# Reading a minibinder interface on a Bacteroidales AAA-ATPase-like protein

## The starting design

The starting design is an 81-residue, three-helix minibinder against an AAA-ATPase-like domain-containing protein from Bacteroidales.

Target sequence: MLNGICYHFQNTMYVIFKMMGFYTEVERTTHRGRIDIVIKTSDYIYVMEIKLDGSADEALRQIHEKGYAEPYRKDGRKVFLVGVNFSSDTKGVEEWKVEECLF

Starting binder: MKRLREASSSEDRRREEEEIEESLRIFTRIAKQFFKLMIDIFEKTGGDPKLIRRLKKKYDKLKNDRSYAVELYREALADVQ

Folding the sequences together gives this model.
Amino acid sequence: MLNGICYHFQNTMYVIFKMMGFYTEVERTTHRGRIDIVIKTSDYIYVMEIKLDGSADEALRQIHEKGYAEPYRKDGRKVFLVGVNFSSDTKGVEEWKVEECLF
Amino acid sequence: MKRLREASSSEDRRREEEEIEESLRIFTRIAKQFFKLMIDIFEKTGGDPKLIRRLKKKYDKLKNDRSYAVELYREALADVQ
């Protein structure tokens, strides 16, 4: 289980967010095993990038550089960008940051 | 009828059960972290209080009710297949 966490991380995250009961989409726009999660609520859209053993700042930079929020530019709901770093050492969320997406 | 196979099969079953238990434990630990993460994010961004309350209720059950965690894990696995 732990040995495969890097390769199965996307499926694990998808399952966990589904357990929460959100209308979530695990976007497959990435090719490098990164996790791009989009959570849509009635009022807001959250575009989240989760890093394994990286940093929250790195995650936020990637959302900006790769344009992960662009599909929602004209949606009408406020969009938040969330950068998360998960630590394989502690098997937990190490840090996170959230900012409003100002198109 | 095949005693050697039955002994090997019994060992295989015990090993599989131990692996399932360990997997559930790790999954639940990670799930708790992400439930808390989402609660904190929604609170910080002014998310719908009704949504936050529902998520907190699930989070509390996940922390305090092993059979709830098992049920959710099994449901999640069924959906992925």

Binder helix 1 lies across a largely hydrophobic surface, meeting a target helix at I16, M19 and M20 and target strands at Y46, V93 and W96. Helix 2 sits beside target M20 and F22, and helix 3 beside target V15 and M19. All structures and changes in binding described here come from computation, and none has been checked by measurement.

Each mutant is made from, and compared with, the best design so far, called the parent. Edits always refer to the binder.

## Helices 1 and 2 around target M20

What does S23K/F35Y/L37Y do to helix 1?

Result: This mutant is predicted to bind far worse and is dropped. Y35 trades side-chain packing with target M19 for a hydrogen bond to its backbone, while Y37 keeps target V93 and W96 but loses V84. Position 23 makes no lasting contact either way. Polar hydroxyls may suit this greasy surface poorly, but no edit is tested alone.

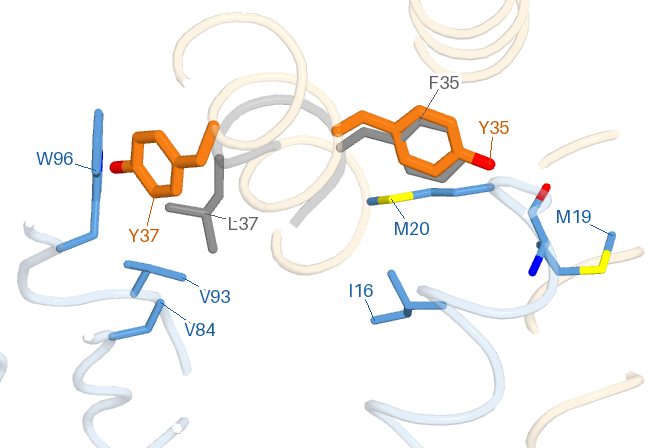
F35Y and L37Y near target M19, M20, V84 and W96, with old side chains gray, new ones orange and target residues blue. These views use one predicted model apiece and draw its polar contacts as dashes; some don't hold up in repeat predictions, and the text doesn't count them.

How does F35M fare on its own?

Result: The modelled interaction is about as strong as before, so the parent stays. Methionine retains target M20 but not M19. A flexible hydrophobic chain apparently substitutes for the ring here.

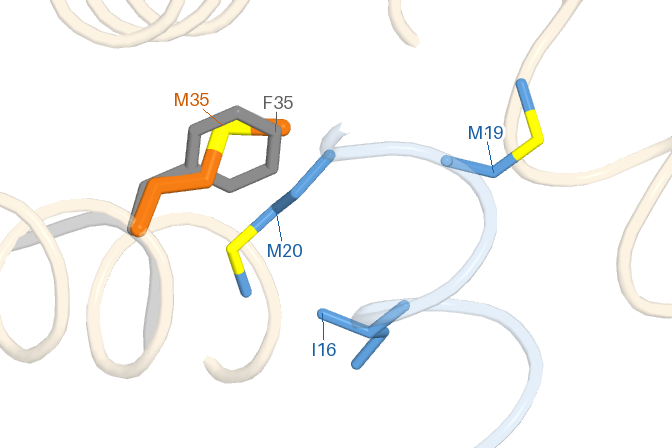
F35M with target I16, M19 and M20.

What follows from L51I in helix 2?

Result: The edit is computed to be neutral and is not kept. Isoleucine, like leucine, rests against target F22 and T41, as might be expected of a side chain with the same size and character.

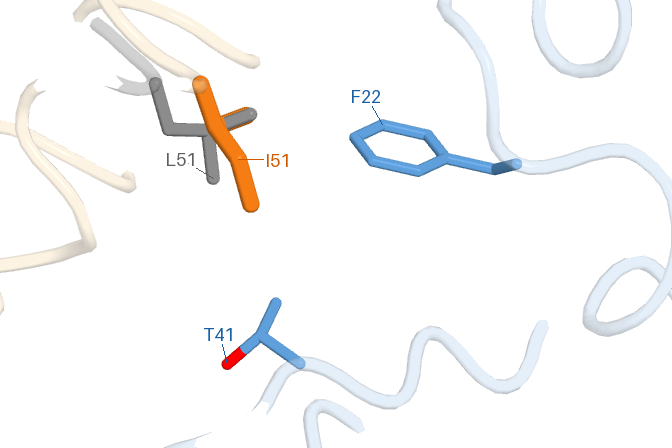
L51I beside target F22 and T41.

How does F42L, late in helix 1, compare with the parent?

Result: The two are level by the score, and F42 stays. Leucine holds target Y46 but no longer reaches F22, which suggests that this aromatic pairing is dispensable.

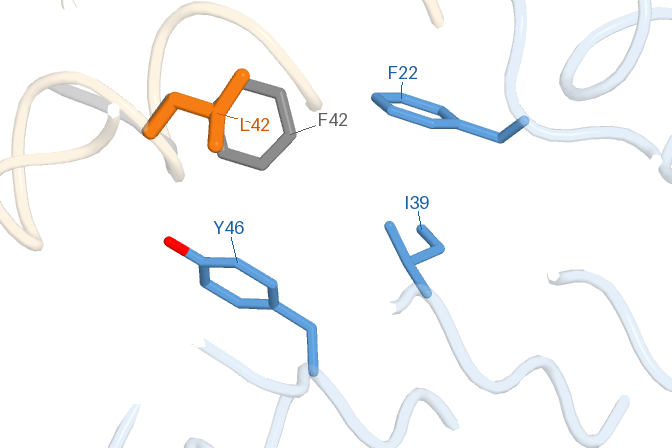
F42L with target F22, I39 and Y46.

What happens when helix 1 takes A31I/F35V/M38Y?

Result: Predicted binding hardly moves, and the edits are set aside. I31 extends alanine's contact with target I16 to T12, V15 and M19. V35 exchanges target M20 for I16, and Y38 gives up target F17 and F22 while gaining I16. Gains and losses may cancel.

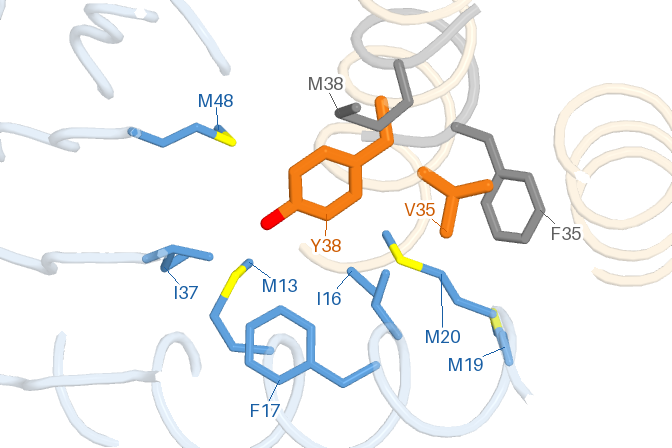
M38Y and F35V among target I16, F17, M19, M20 and M48.

## Helix 3 and the length of helix 1

What is the effect of L72I in helix 3?

Result: It is computed to make no real difference, leaving the parent in place. Both side chains lean on target M19, so either branching pattern seems to fit.

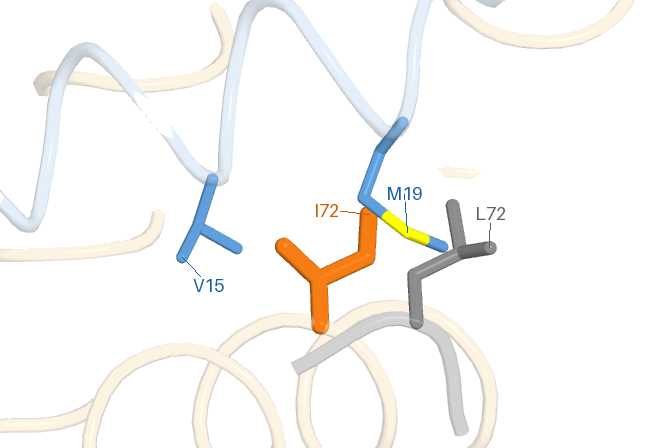
L72I next to target V15 and M19.

How does I30Y play out in helix 1?

Result: The mutant is predicted to bind about as well and is not adopted. Tyrosine stays against target F86 but loses I16, so the larger ring brings no evident benefit.

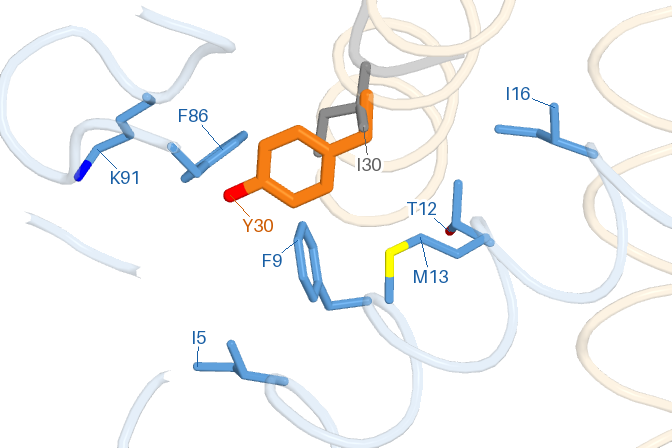
I30Y with target I16, F86 and K91.

Where does F34W/I41V/K44I leave the design?

Result: It ties with the parent by the score and is not retained. W34 occupies much the same hydrophobic pocket as phenylalanine, swapping target F86 for V84. V41 preserves the contacts with target Y46, V82 and W96, while I44 loses target W96 and only grazes V98. In this combination, the pocket appears to accept a larger aromatic.

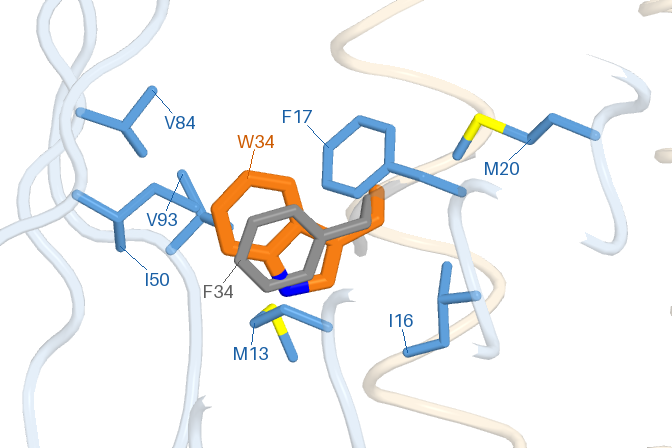
F34W among target M13, I16, F17, I50, V84 and V93.

What comes of F42E/L55A/L72A, an edit in each helix?

Result: The modelled interaction gets weaker, so the parent stands. E42 hydrogen-bonds to target Y46 but loses F22. A55 also loses target F22, though it remains against M20, and A72 merely brushes target V15 and M19. Binder K58 loses its hydrogen bonds to the target backbone. Reduced hydrophobic coverage is a plausible cause, though the edits cannot be separated.

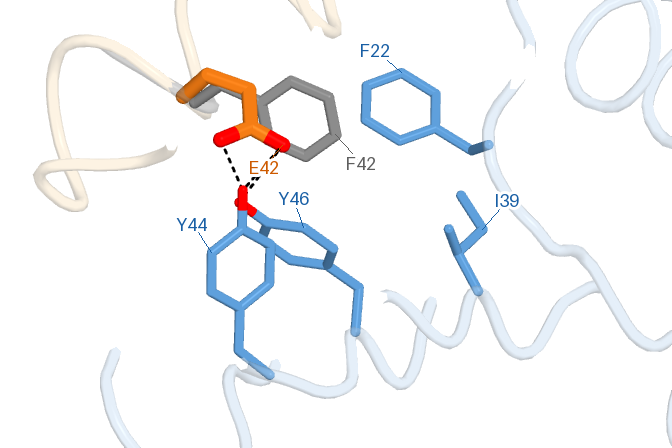
F42E near target F22, Y44 and Y46.

How does F27M/Q33E/T45S affect helix 1?

Result: The set is computed to be neither favorable nor unfavorable and is left behind. M27 keeps target I16 and trades V15 and M19 for T12. E33 and S45 preserve the hydrogen bonds to the target's V93 backbone and Y46, respectively, although S45 loses V98. Retaining those bonds may help explain the tolerance.

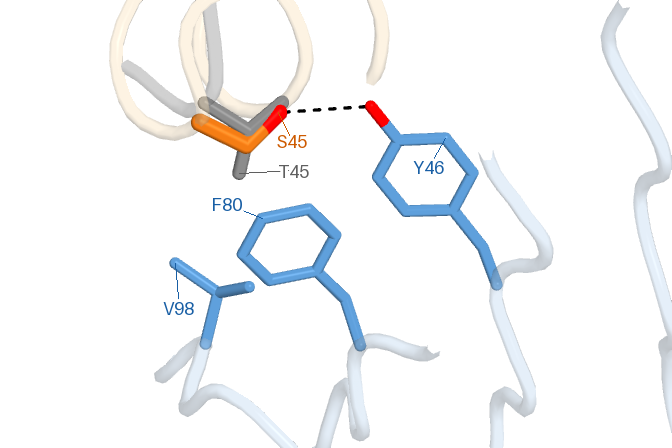
T45S with target Y46, F80 and V98.

What does D40V do in helix 1?

Result: Predicted binding is essentially unchanged, and D40 remains. Valine lies against target W96 just as aspartate does, so this contact seems indifferent to the loss of charge.

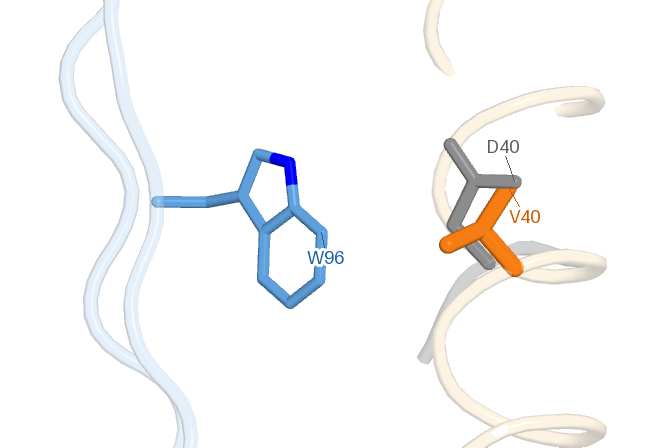
D40V beside target W96.

What about I26L/F27Q/I41R, also in helix 1?

Result: This mutant is far inferior by the score and is discarded. L26 makes new contacts with target L2 and K91, but Q27 abandons target V15, I16 and M19 for M1. R41 leaves target Y46 and V82, touching W96 and V98. Replacing hydrophobic residues with polar or charged ones probably costs the most, though neither swap is isolated.

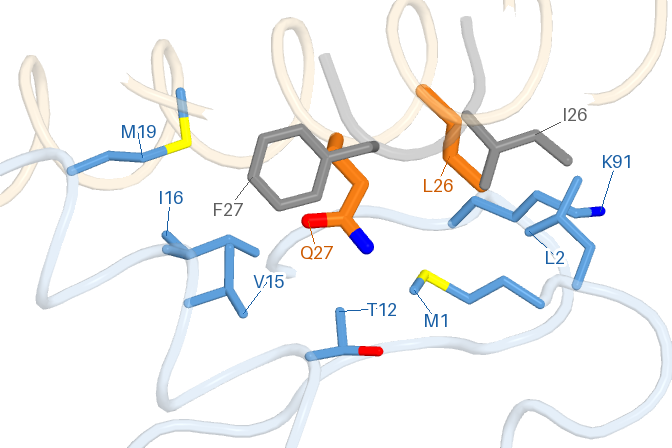
F27Q and I26L with target M1, L2, V15, I16, M19 and K91.

How does F42I compare?

Result: The modelled interaction holds steady, and the parent is kept. Like leucine, isoleucine touches target Y46 and misses F22, further suggesting that an aliphatic side chain suffices here.

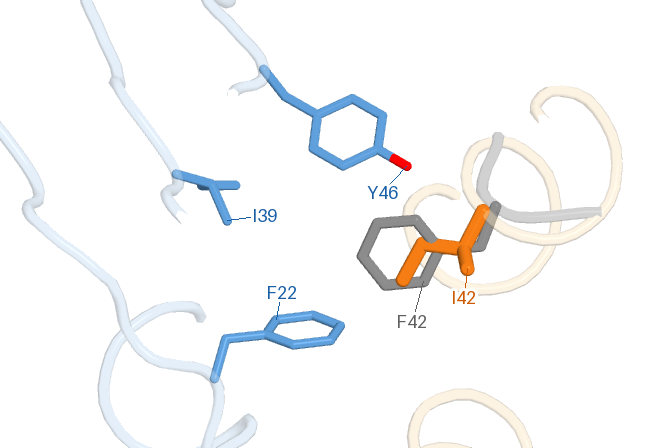
F42I with target F22, I39 and Y46.

## Around target M19, V93 and V15

What does L62Y do in helix 2?

Result: The mutant is predicted to bind better and becomes the parent. Leucine only skims target M19, whereas tyrosine settles against it. Binder Y73 also gains target V15 and M19, and binder V80 gains target Y14. Aromatic rings pair well with methionine, so fuller coverage of M19 is a likely explanation.

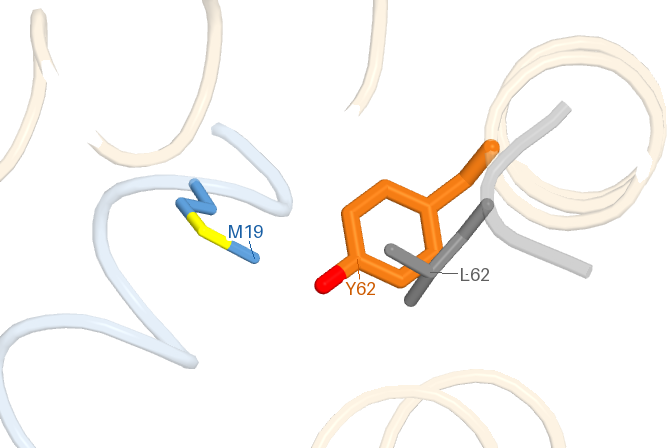
L62Y beside target M19.

How does I20L/Q33S/L77K fare on this parent?

Result: It is superior by the score, and all three edits are carried forward. S33 keeps glutamine's contact with target G92 and its hydrogen bond to the V93 backbone, but loses the bond to K91. Position 20 has no lasting target contact before or after, and position 77 shifts from grazing target V15 to grazing H8 and N11. These contacts do not explain the gain, and no single edit can be credited.

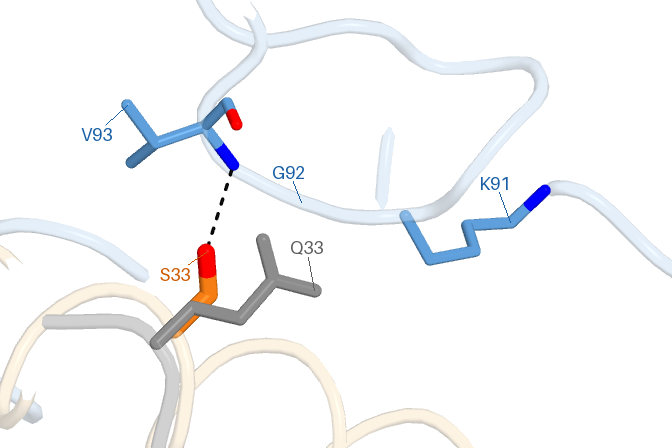
Q33S with target K91, G92 and V93.

What is the consequence of F34I in helix 1?

Result: The edit is computed to be unfavorable and is rejected. Isoleucine keeps target M13 and F17 and picks up I16 and M20, but loses I50, F86 and V93. It seems too short to span a pocket that phenylalanine and tryptophan both reach across.

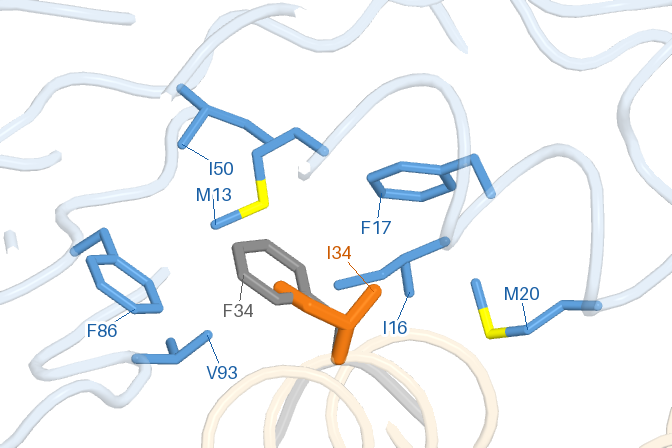
F34I among target M13, F17, I50, F86 and V93.

What happens with G47I/L72W/A76Q, in the loop after helix 1 and in helix 3?

Result: The mutant is predicted to bind worse, so the parent remains. Yet contacts grow: I47 meets target T41, Y44 and Y46, W72 adds target K18, and Q76 adds a hydrogen bond to target T12. Binder D48 also comes near the like charge of target D43. That repulsion, the loss of a flexible glycine or crowding at position 72 could each contribute.

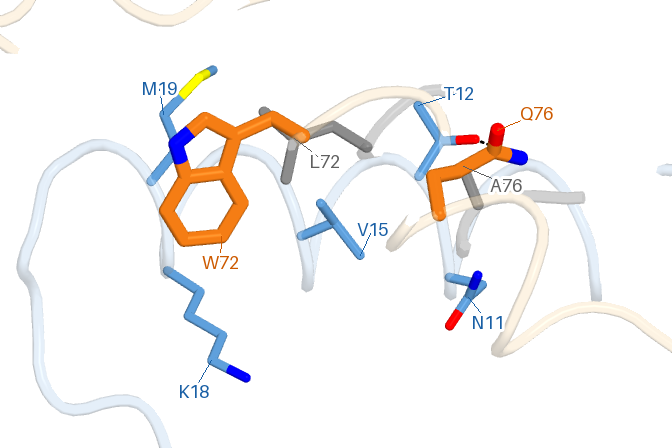
A76Q and L72W with target N11, T12, V15, K18 and M19.

How does L72F do alone?

Result: The modelled interaction weakens, and L72 stays. Phenylalanine touches target V15 and M19 just as leucine does, so the contacts offer no explanation. Taken with the isoleucine, alanine and tryptophan mutants, this suggests that a medium aliphatic side chain fits best.

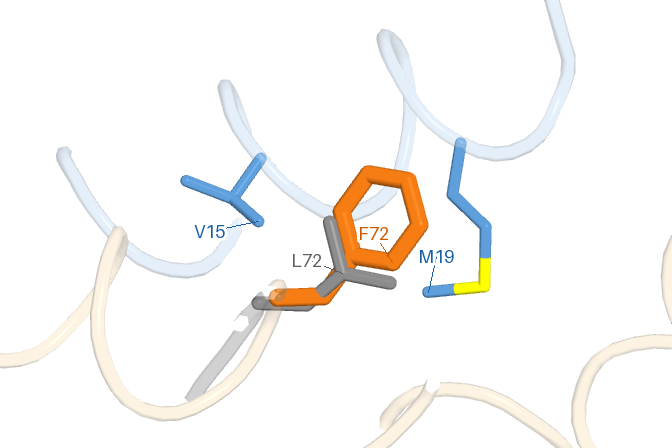
L72F next to target V15 and M19.

## What this target wants from a binder

The best design overall carries I20L/Q33S/L62Y/L77K. It is predicted to bind better than the start, and its interface is modelled with confidence.

Final binder: MKRLREASSSEDRRREEEELEESLRIFTRIAKSFFKLMIDIFEKTGGDPKLIRRLKKKYDKYKNDRSYAVELYREAKADVQ

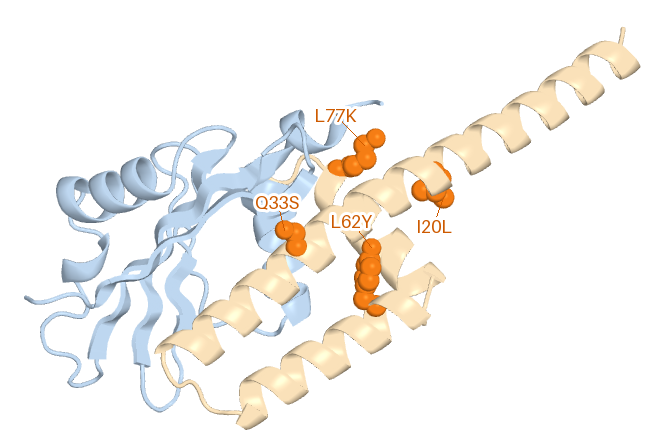
The final complex, with the target pale blue, the binder pale orange and side chains that differ from the start as orange spheres.

The predictions favor a hydrophobic face on helix 1, built from binder positions 27, 30, 34, 35, 37, 38, 41 and 42. Position 34 prefers a large aromatic that spans the pocket from target M13 and F17 to I50 and V93. Positions 35 and 42 accept smaller hydrophobic residues. At positions 33 and 45, a side chain as small as serine can maintain the hydrogen bonds to target V93 and Y46.

Around target M19, the predictions favor tyrosine at binder position 62, the only edit computed to help on its own, and leucine or isoleucine at 72. L20, S33 and K77 are supported only as a group.

The predictions argue against shrinking F34 to isoleucine or placing an aromatic at 72. Less certainly, because the edits come in groups, they disfavor polar or charged residues at 27, 41 and 42, paired tyrosines at 35 and 37, and paired alanines at 55 and 72. Extra contacts alone do not ensure better predicted binding: the models favor side chains whose size and polarity match the patch they cover.